User: My target is a YmaF family protein from Anaerocolumna: MHLSNLGGSNLSGNNYNKNNNNCSRKQSHTHEYLGSVKVADRDDPHTHRFAGVTGEALPLPNGSHFHELENRTDFFDEHFHLMCTKTGPAISVGNDRHVHFVKGMTSVDDNHCHNFQFATLIEDPIGD

My starting minibinder is: RFRRFLERAKNRRLRRFFESRLEVIDYFEENGLSEEALELVEVVKERMEEAAEDPNWDEFLRRR

The two are predicted to dock like this:
């Protein structure tokens, strides 16, 4: 990111201005998500279901944002896995709405782990 | 097929899931598919098919 502004002389007081910051942060929001992990465990192939809500938006340098998510899968075959990852950047789907692409791997439990790939649901605004 | 399943799904989160998925697919099919959009749409469709074919989603979501 470039910062001119600290330019302008800074502008000291310069108003970089909170207003602009407000624009880039107007939408505090989260995303629901659900899906299944990919098949794993060579000796007992299976999947797990998951569902949850991301954390709040966290900024990226280019003005986009990402979210963190932390969850566990359903309990299946006497175990579950943990999920802890970050989403990719916002992907617009029109009308000022967006989703995020997520790729990752679960924790290793019962001597295996699962890959997962999914897109979040479109965002839910906080306070709306 | 998916739209009829949507009408039969009783769990709100599962209904919202399918609604969101259809909206994403419709947007990109109407506005053009870049290489990145193709991957996203493919992954969205895969997760929809998995959920539509798994009879235990309603029960799983009710318990959570």

Where does it sit?

Expert: Its three helices lie across the target's strands and nearby loops. Helix 1 covers target V93, L121 and I122, helix 2 meets F101 and F118, and helix 3 lies over L34 and R49. Every structure and binding effect here is computed, not measured.

User: Does R16E/R21K/F28H/N56Q improve the binder's affinity?

Expert: No, predicted affinity drops sharply, and the mutant has no reliable pose. Binder R16 pairs with target E32 and D124, which glutamate could repel. R21 hydrogen-bonds to the target backbone, F28 rests on target V93, and N56 grazes target R49. No single mutation can be blamed.

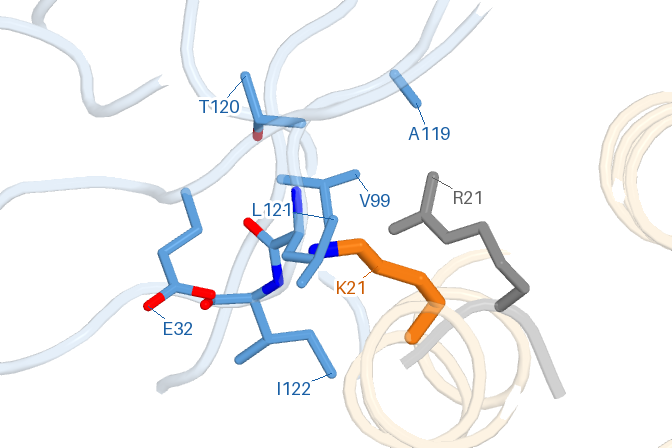
R21K overlaid on the starting pose near target A119, T120 and L121, with the old side chain gray, the new orange and target residues blue. The close-ups each come from a single predicted structure, whose polar contacts are dashed; some don't hold up in repeat predictions, and the text doesn't count them.

User: Tell me whether V24M/Y27T/F60W/L61Y binds better or worse than the starting design.

Expert: Much worse, by prediction, with no dependable placement. Binder V24 and Y27 cover target V93, while F60 and L61 meet target F50 and L34. Three larger side chains and a lost ring may spoil that fit.

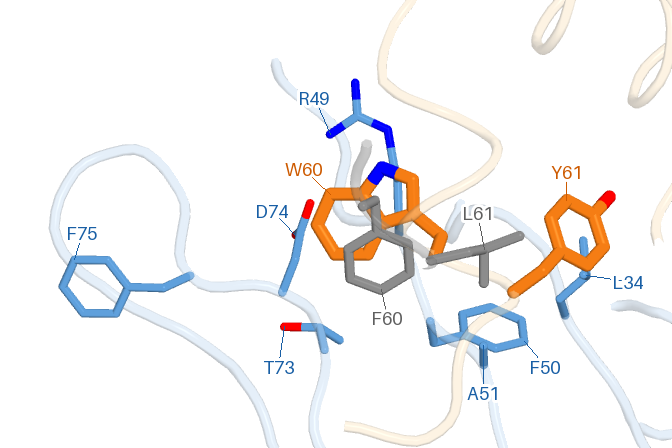
F60W/L61Y overlaid on the starting pose near target L34, R49 and F50.

User: Would K10F be worth keeping?

Expert: No, modelled binding declines steeply and the pose becomes uncertain. Binder K10 sits in a loop without lasting target contact, so the interface doesn't explain this.

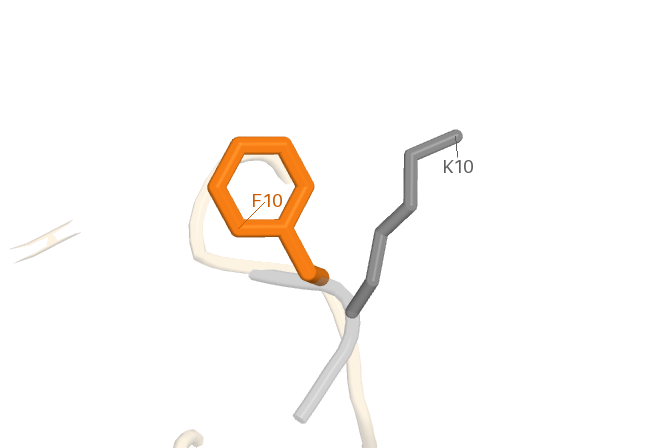
K10F, with no target residue close enough to show.

User: Rate F17S: helps, hurts, or neutral?

Expert: It helps predicted binding and becomes the current lead. Serine in helix 1 still touches target L34 and L121. Binder V24 gains target I122 and N56 settles against target R49, while R21 loses its backbone hydrogen bonds and L61 leaves target L34. Removing the ring may let the helix seat differently.

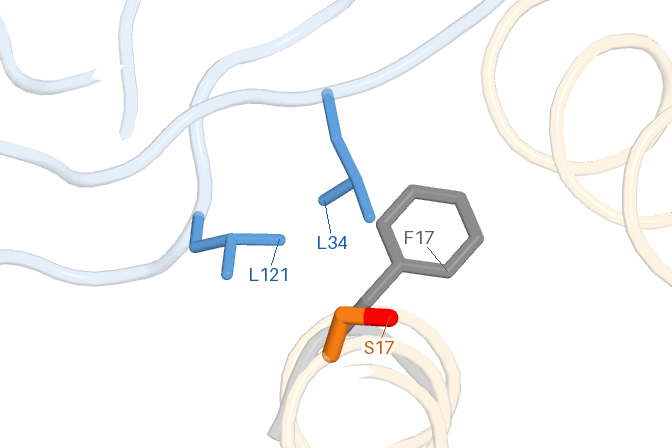
F17S beside target L34 and L121.

User: Does adding L38R cost us anything?

Expert: No, computed binding holds. Neither side chain at this helix 2 position engages the target, and the current lead keeps leucine.

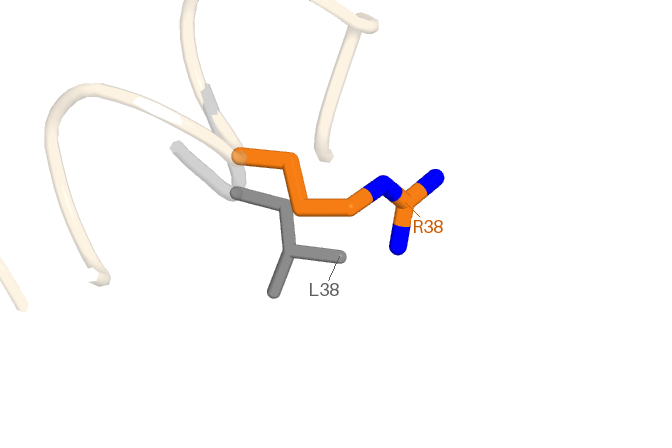
L38R, with no target residue in range.

User: How does Y27D/E36Q/V43R/D54L change affinity?

Expert: It probably lowers it greatly, and no clear pose emerges. Charges replace binder Y27 and V43, which cover hydrophobic target V93 and F101/F118, and D54 can no longer pair with target R49. Any of these could matter; binder E36 has no regular partner.

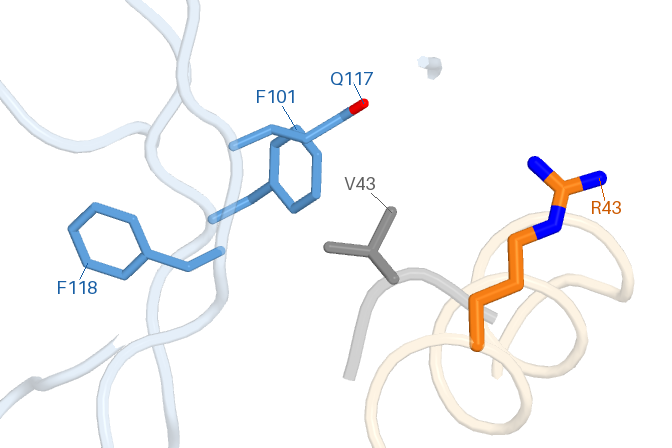
V43R overlaid on the current lead's pose near target F101, Q117 and F118.

User: Is affinity improved by S20I/R21L/A37V/W57I?

Expert: No, predicted affinity falls heavily, without a trustworthy pose. Binder S20 hydrogen-bonds to the backbone of target I122, R21 leans on target L121, and W57 spans target L34, G35 and R49; A37 is free. Losing the hydroxyl or the flat ring might be responsible.

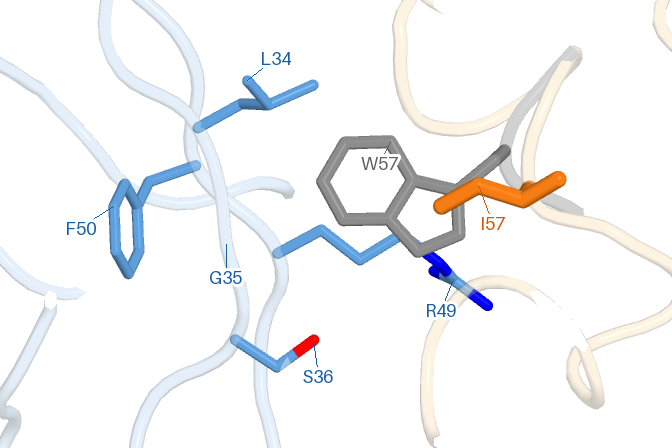
W57I overlaid on the current lead's pose near target L34, G35 and R49.

User: Is R64W better or worse than the current lead?

Expert: Worse, in the model. The binder's terminal arginine hydrogen-bonds to target N71 and the backbones of A51 and R72. Tryptophan lies against A51 and keeps only that bond, and binder N56 leaves target R49. This site seems to prefer arginine's several hydrogen-bond donors.

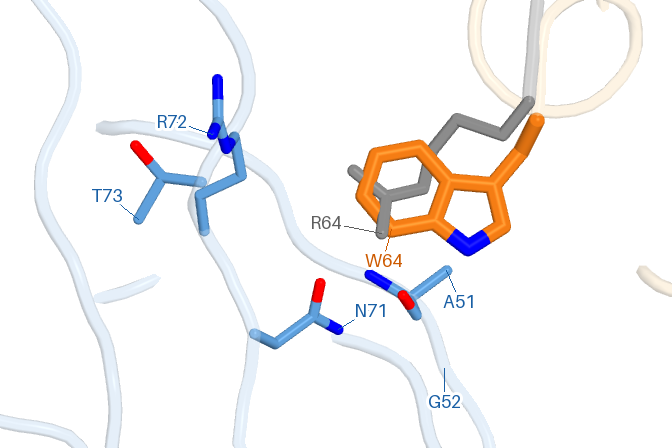
R64W beside target A51, N71 and R72.

User: If we adopted S34T/E39R/V43A/N56G, would binding benefit?

Expert: No, a large decline is predicted, with the placement unresolved. Binder S34 and E39 lack stable contacts, and N56 touches target R49. Shrinking V43 could leave a gap against target F101 and F118, though that mutation isn't isolated.

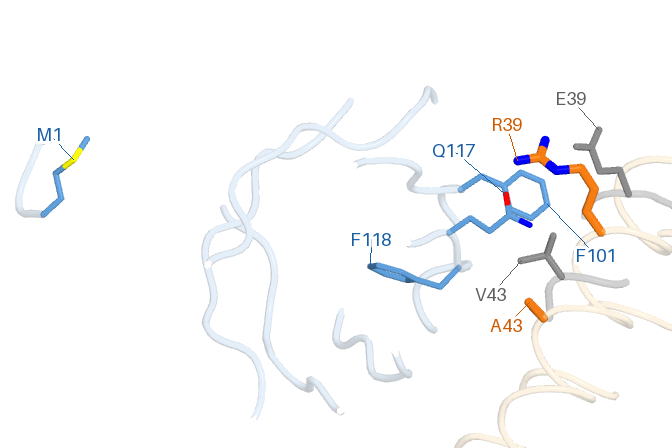
V43A/E39R with target M1, F101, Q117 and F118.

User: Does S34F help, hurt, or do neither?

Expert: It hurts predicted binding badly, leaving no credible pose. Binder S34 has no steady partner to lose. A bulky ring might disturb the loop between helices 1 and 2, but the contacts give no answer.

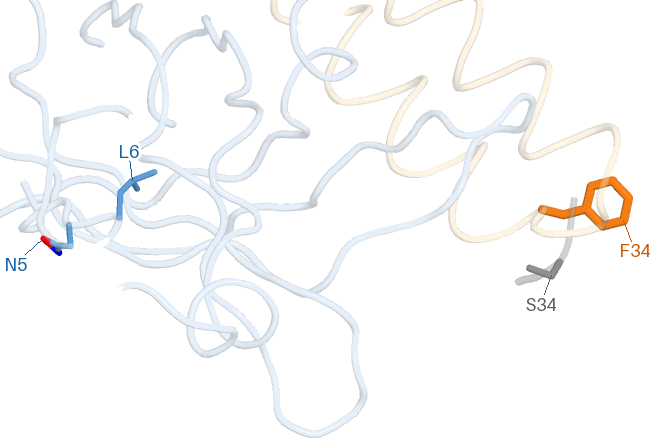
S34F with target N5 and L6.

User: Is there a cost to D54A?

Expert: Yes, much of the modelled binding is lost, along with any well-defined pose. Binder D54, in the loop before helix 3, forms a salt bridge with target R49. Alanine cannot, and this lone mutation suggests the pairing matters.

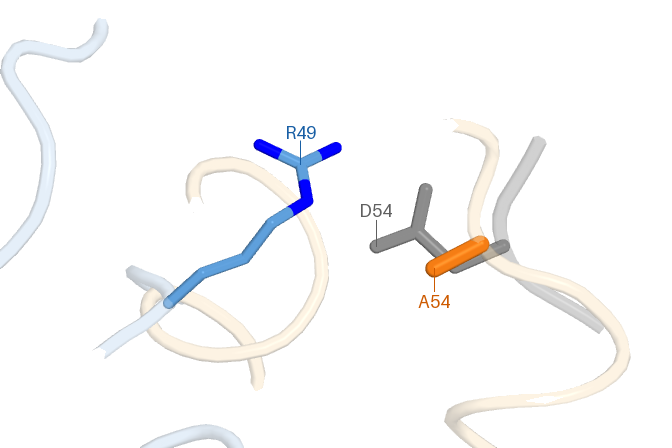
D54A overlaid on the current lead's pose near target R49.

User: What does R21L do to affinity?

Expert: It probably lowers it. Leucine touches target L121 just as arginine does, while binder N56 slips off target R49. Arginine's reach or polar tip may be useful, but the local contacts don't settle it.

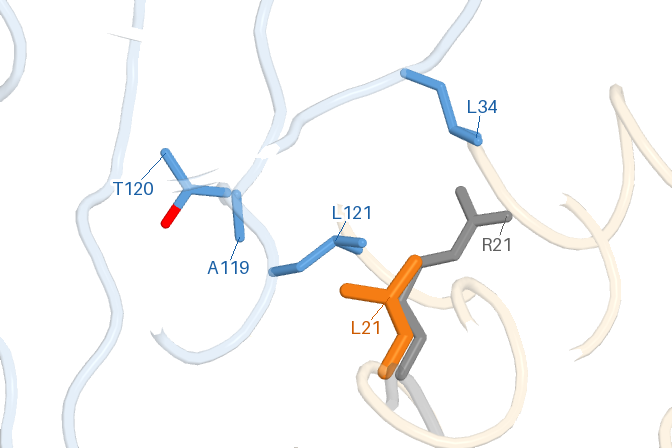
R21L beside target L34, A119, T120 and L121.

User: Does F2R/L6Y/D26E/W57F improve affinity?

Expert: Yes, predicted affinity improves, and all four mutations enter the current lead. Only binder position 57 engages the target, where phenylalanine keeps tryptophan's contacts with L34, G35 and R49. Binder R21 gains a hydrogen bond to target L34's backbone, L61 returns to L34, and N56 loosens from R49. The smaller ring may fit better, but the credit belongs to the set.

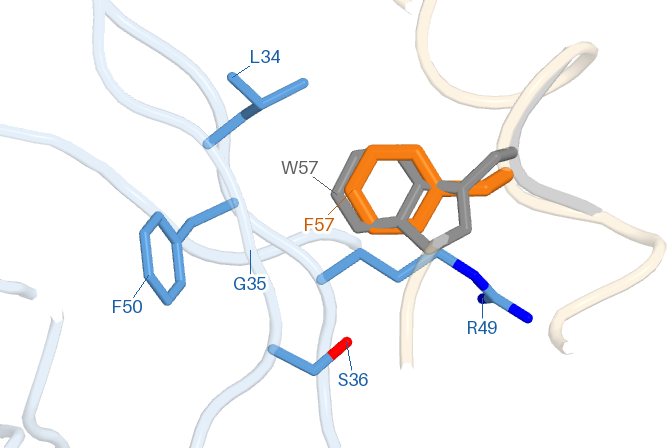
W57F beside target L34, G35 and R49.

User: Tell me how Y27L/E50S/L61Y/R64F compares with the current lead.

Expert: It is predicted to be far worse, and finds no convincing pose. Phenylalanine cannot supply binder R64's side-chain hydrogen bonds. Y27's cover of target V93 and G94 and L61's fit on target L34 may also suffer, while E50 only brushes target S36.

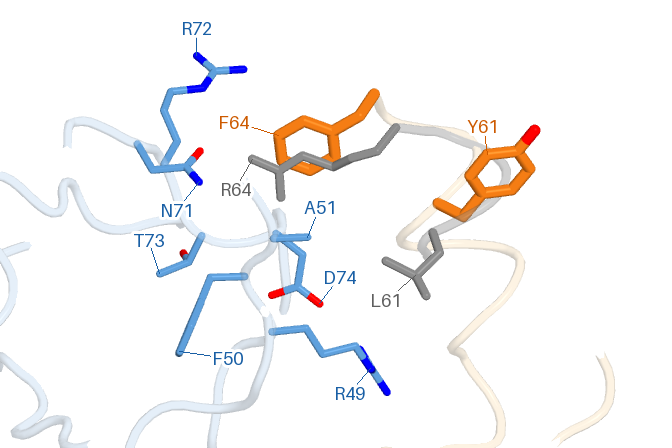
R64F/L61Y overlaid on the current lead's pose near target L34, N71 and R72.

User: Is R16K worth adopting?

Expert: Not especially; computed binding barely changes, so arginine stays. Binder R16 has no persistent contact in the current lead, whereas lysine forms salt bridges with target E32 and D124. Solvent exposure may limit their value.

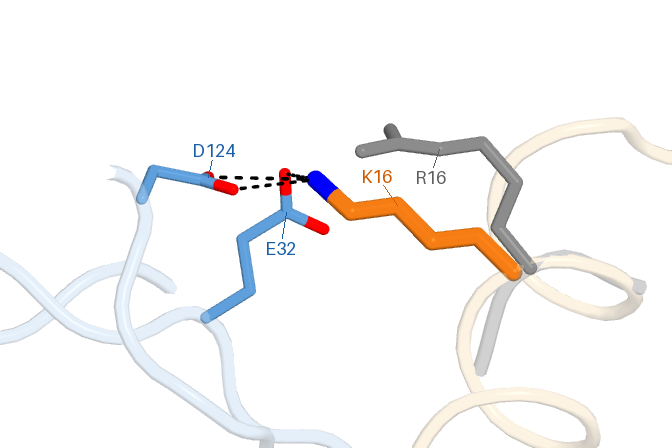
R16K beside target E32 and D124.

User: How would you rate S17N?

Expert: It hurts, by prediction. Asparagine touches the same target L34 and L121 as serine. Since phenylalanine also fares worse than serine, small size may be what counts here.

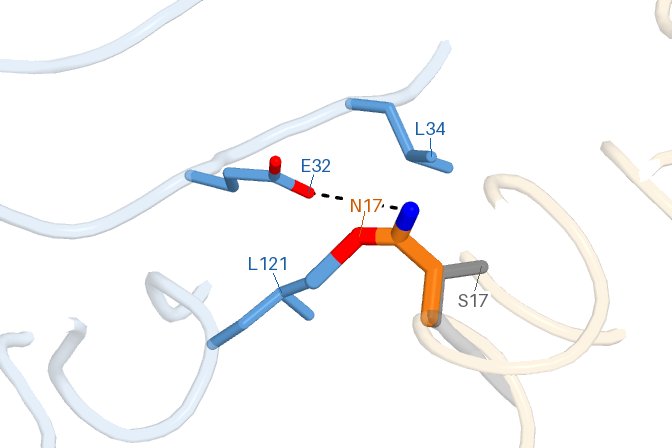
S17N near target E32, L34 and L121, with the old binder overlaid on the new pose.

User: Do we lose anything with L14F/F28Y/V43S/F60M?

Expert: Yes, predicted binding falls a long way, and the pose is unsettled. Hydroxyls arrive where binder F28 meets target V93 and V43 meets target F101 and F118. F60 gives up its ring over target R49 to A51, and L14, which skims target L34, grows. Poorer hydrophobic packing is a plausible cause.

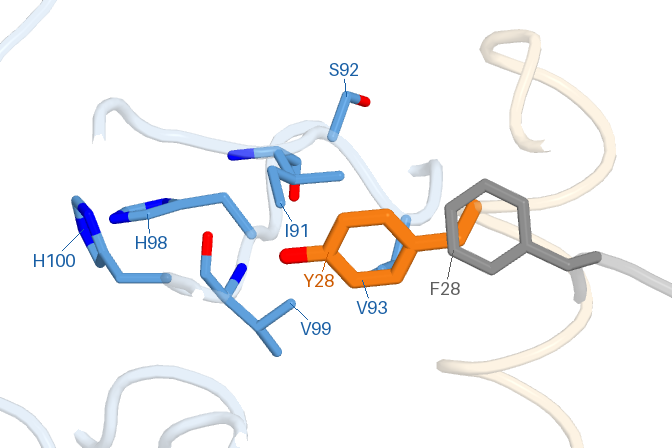
F28Y overlaid on the current lead's pose near target I91, V93 and V99.

User: How does R15K affect affinity?

Expert: It probably leaves it unchanged. This helix 1 position stays positive and makes no sustained target contact either way, so the current lead stands.

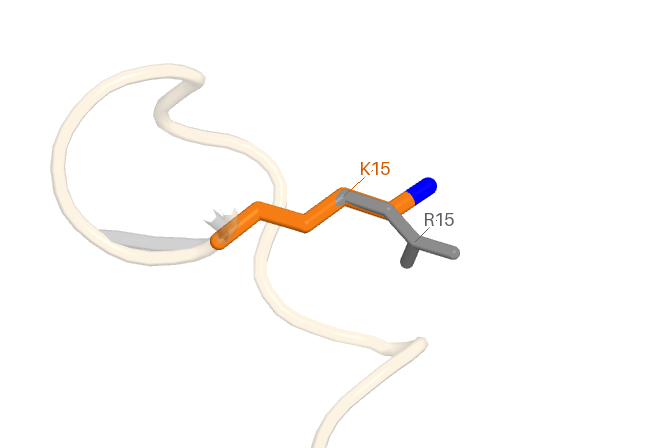
R15K, with no target residue near enough to draw.

User: Does N56G raise affinity?

Expert: No, predicted affinity is steady, and the mutation isn't carried forward. Asparagine and glycine both only graze target R49, so this helix 3 side chain seems to contribute little.

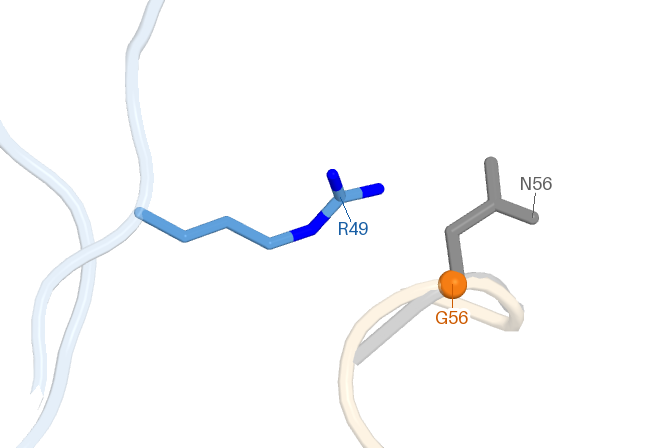
N56G beside target R49.

User: Which design comes out best overall?

Expert: The one carrying F2R/L6Y/F17S/D26E/W57F, which has a confidently modelled interface and better predicted binding than the start.

Its sequence is: RRRRFYERAKNRRLRRSFESRLEVIEYFEENGLSEEALELVEVVKERMEEAAEDPNFDEFLRRR

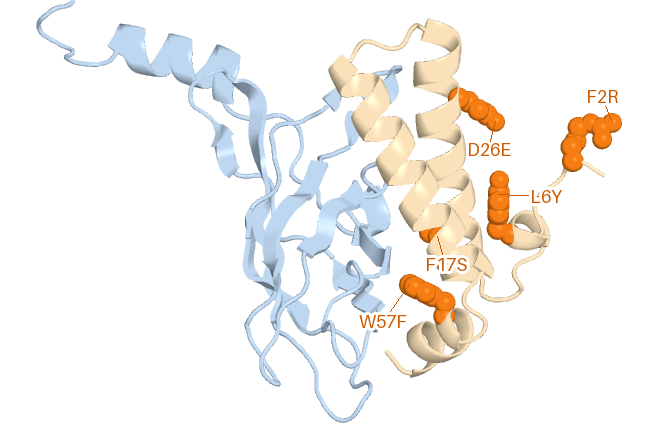
The final complex, with the target pale blue, the binder pale orange and side chains that differ from the start as orange spheres.

User: What does this target want from a binder?

Expert: The predictions favor a small serine at binder position 17 against target L34 and L121, an acidic D54 facing target R49, and arginines at 21 and 64, where they reach the target backbone. Single mutants support each choice.

The favored hydrophobic face puts binder V24, Y27 and F28 on target V93, L40 and V43 on target F101, and F57, F60 and L61 across target L34 and R49. Evidence for these comes only from combined mutations or modelled contacts. Binder S20 and R47 add backbone hydrogen bonds, while R13 and E23 pair with target E32 and R97.

The predictions argue against neutralizing D54, making 21 or 64 hydrophobic, enlarging 17, or placing phenylalanine at binder loop positions 10 and 34. More tentatively, they favor keeping charged and polar groups off the hydrophobic face.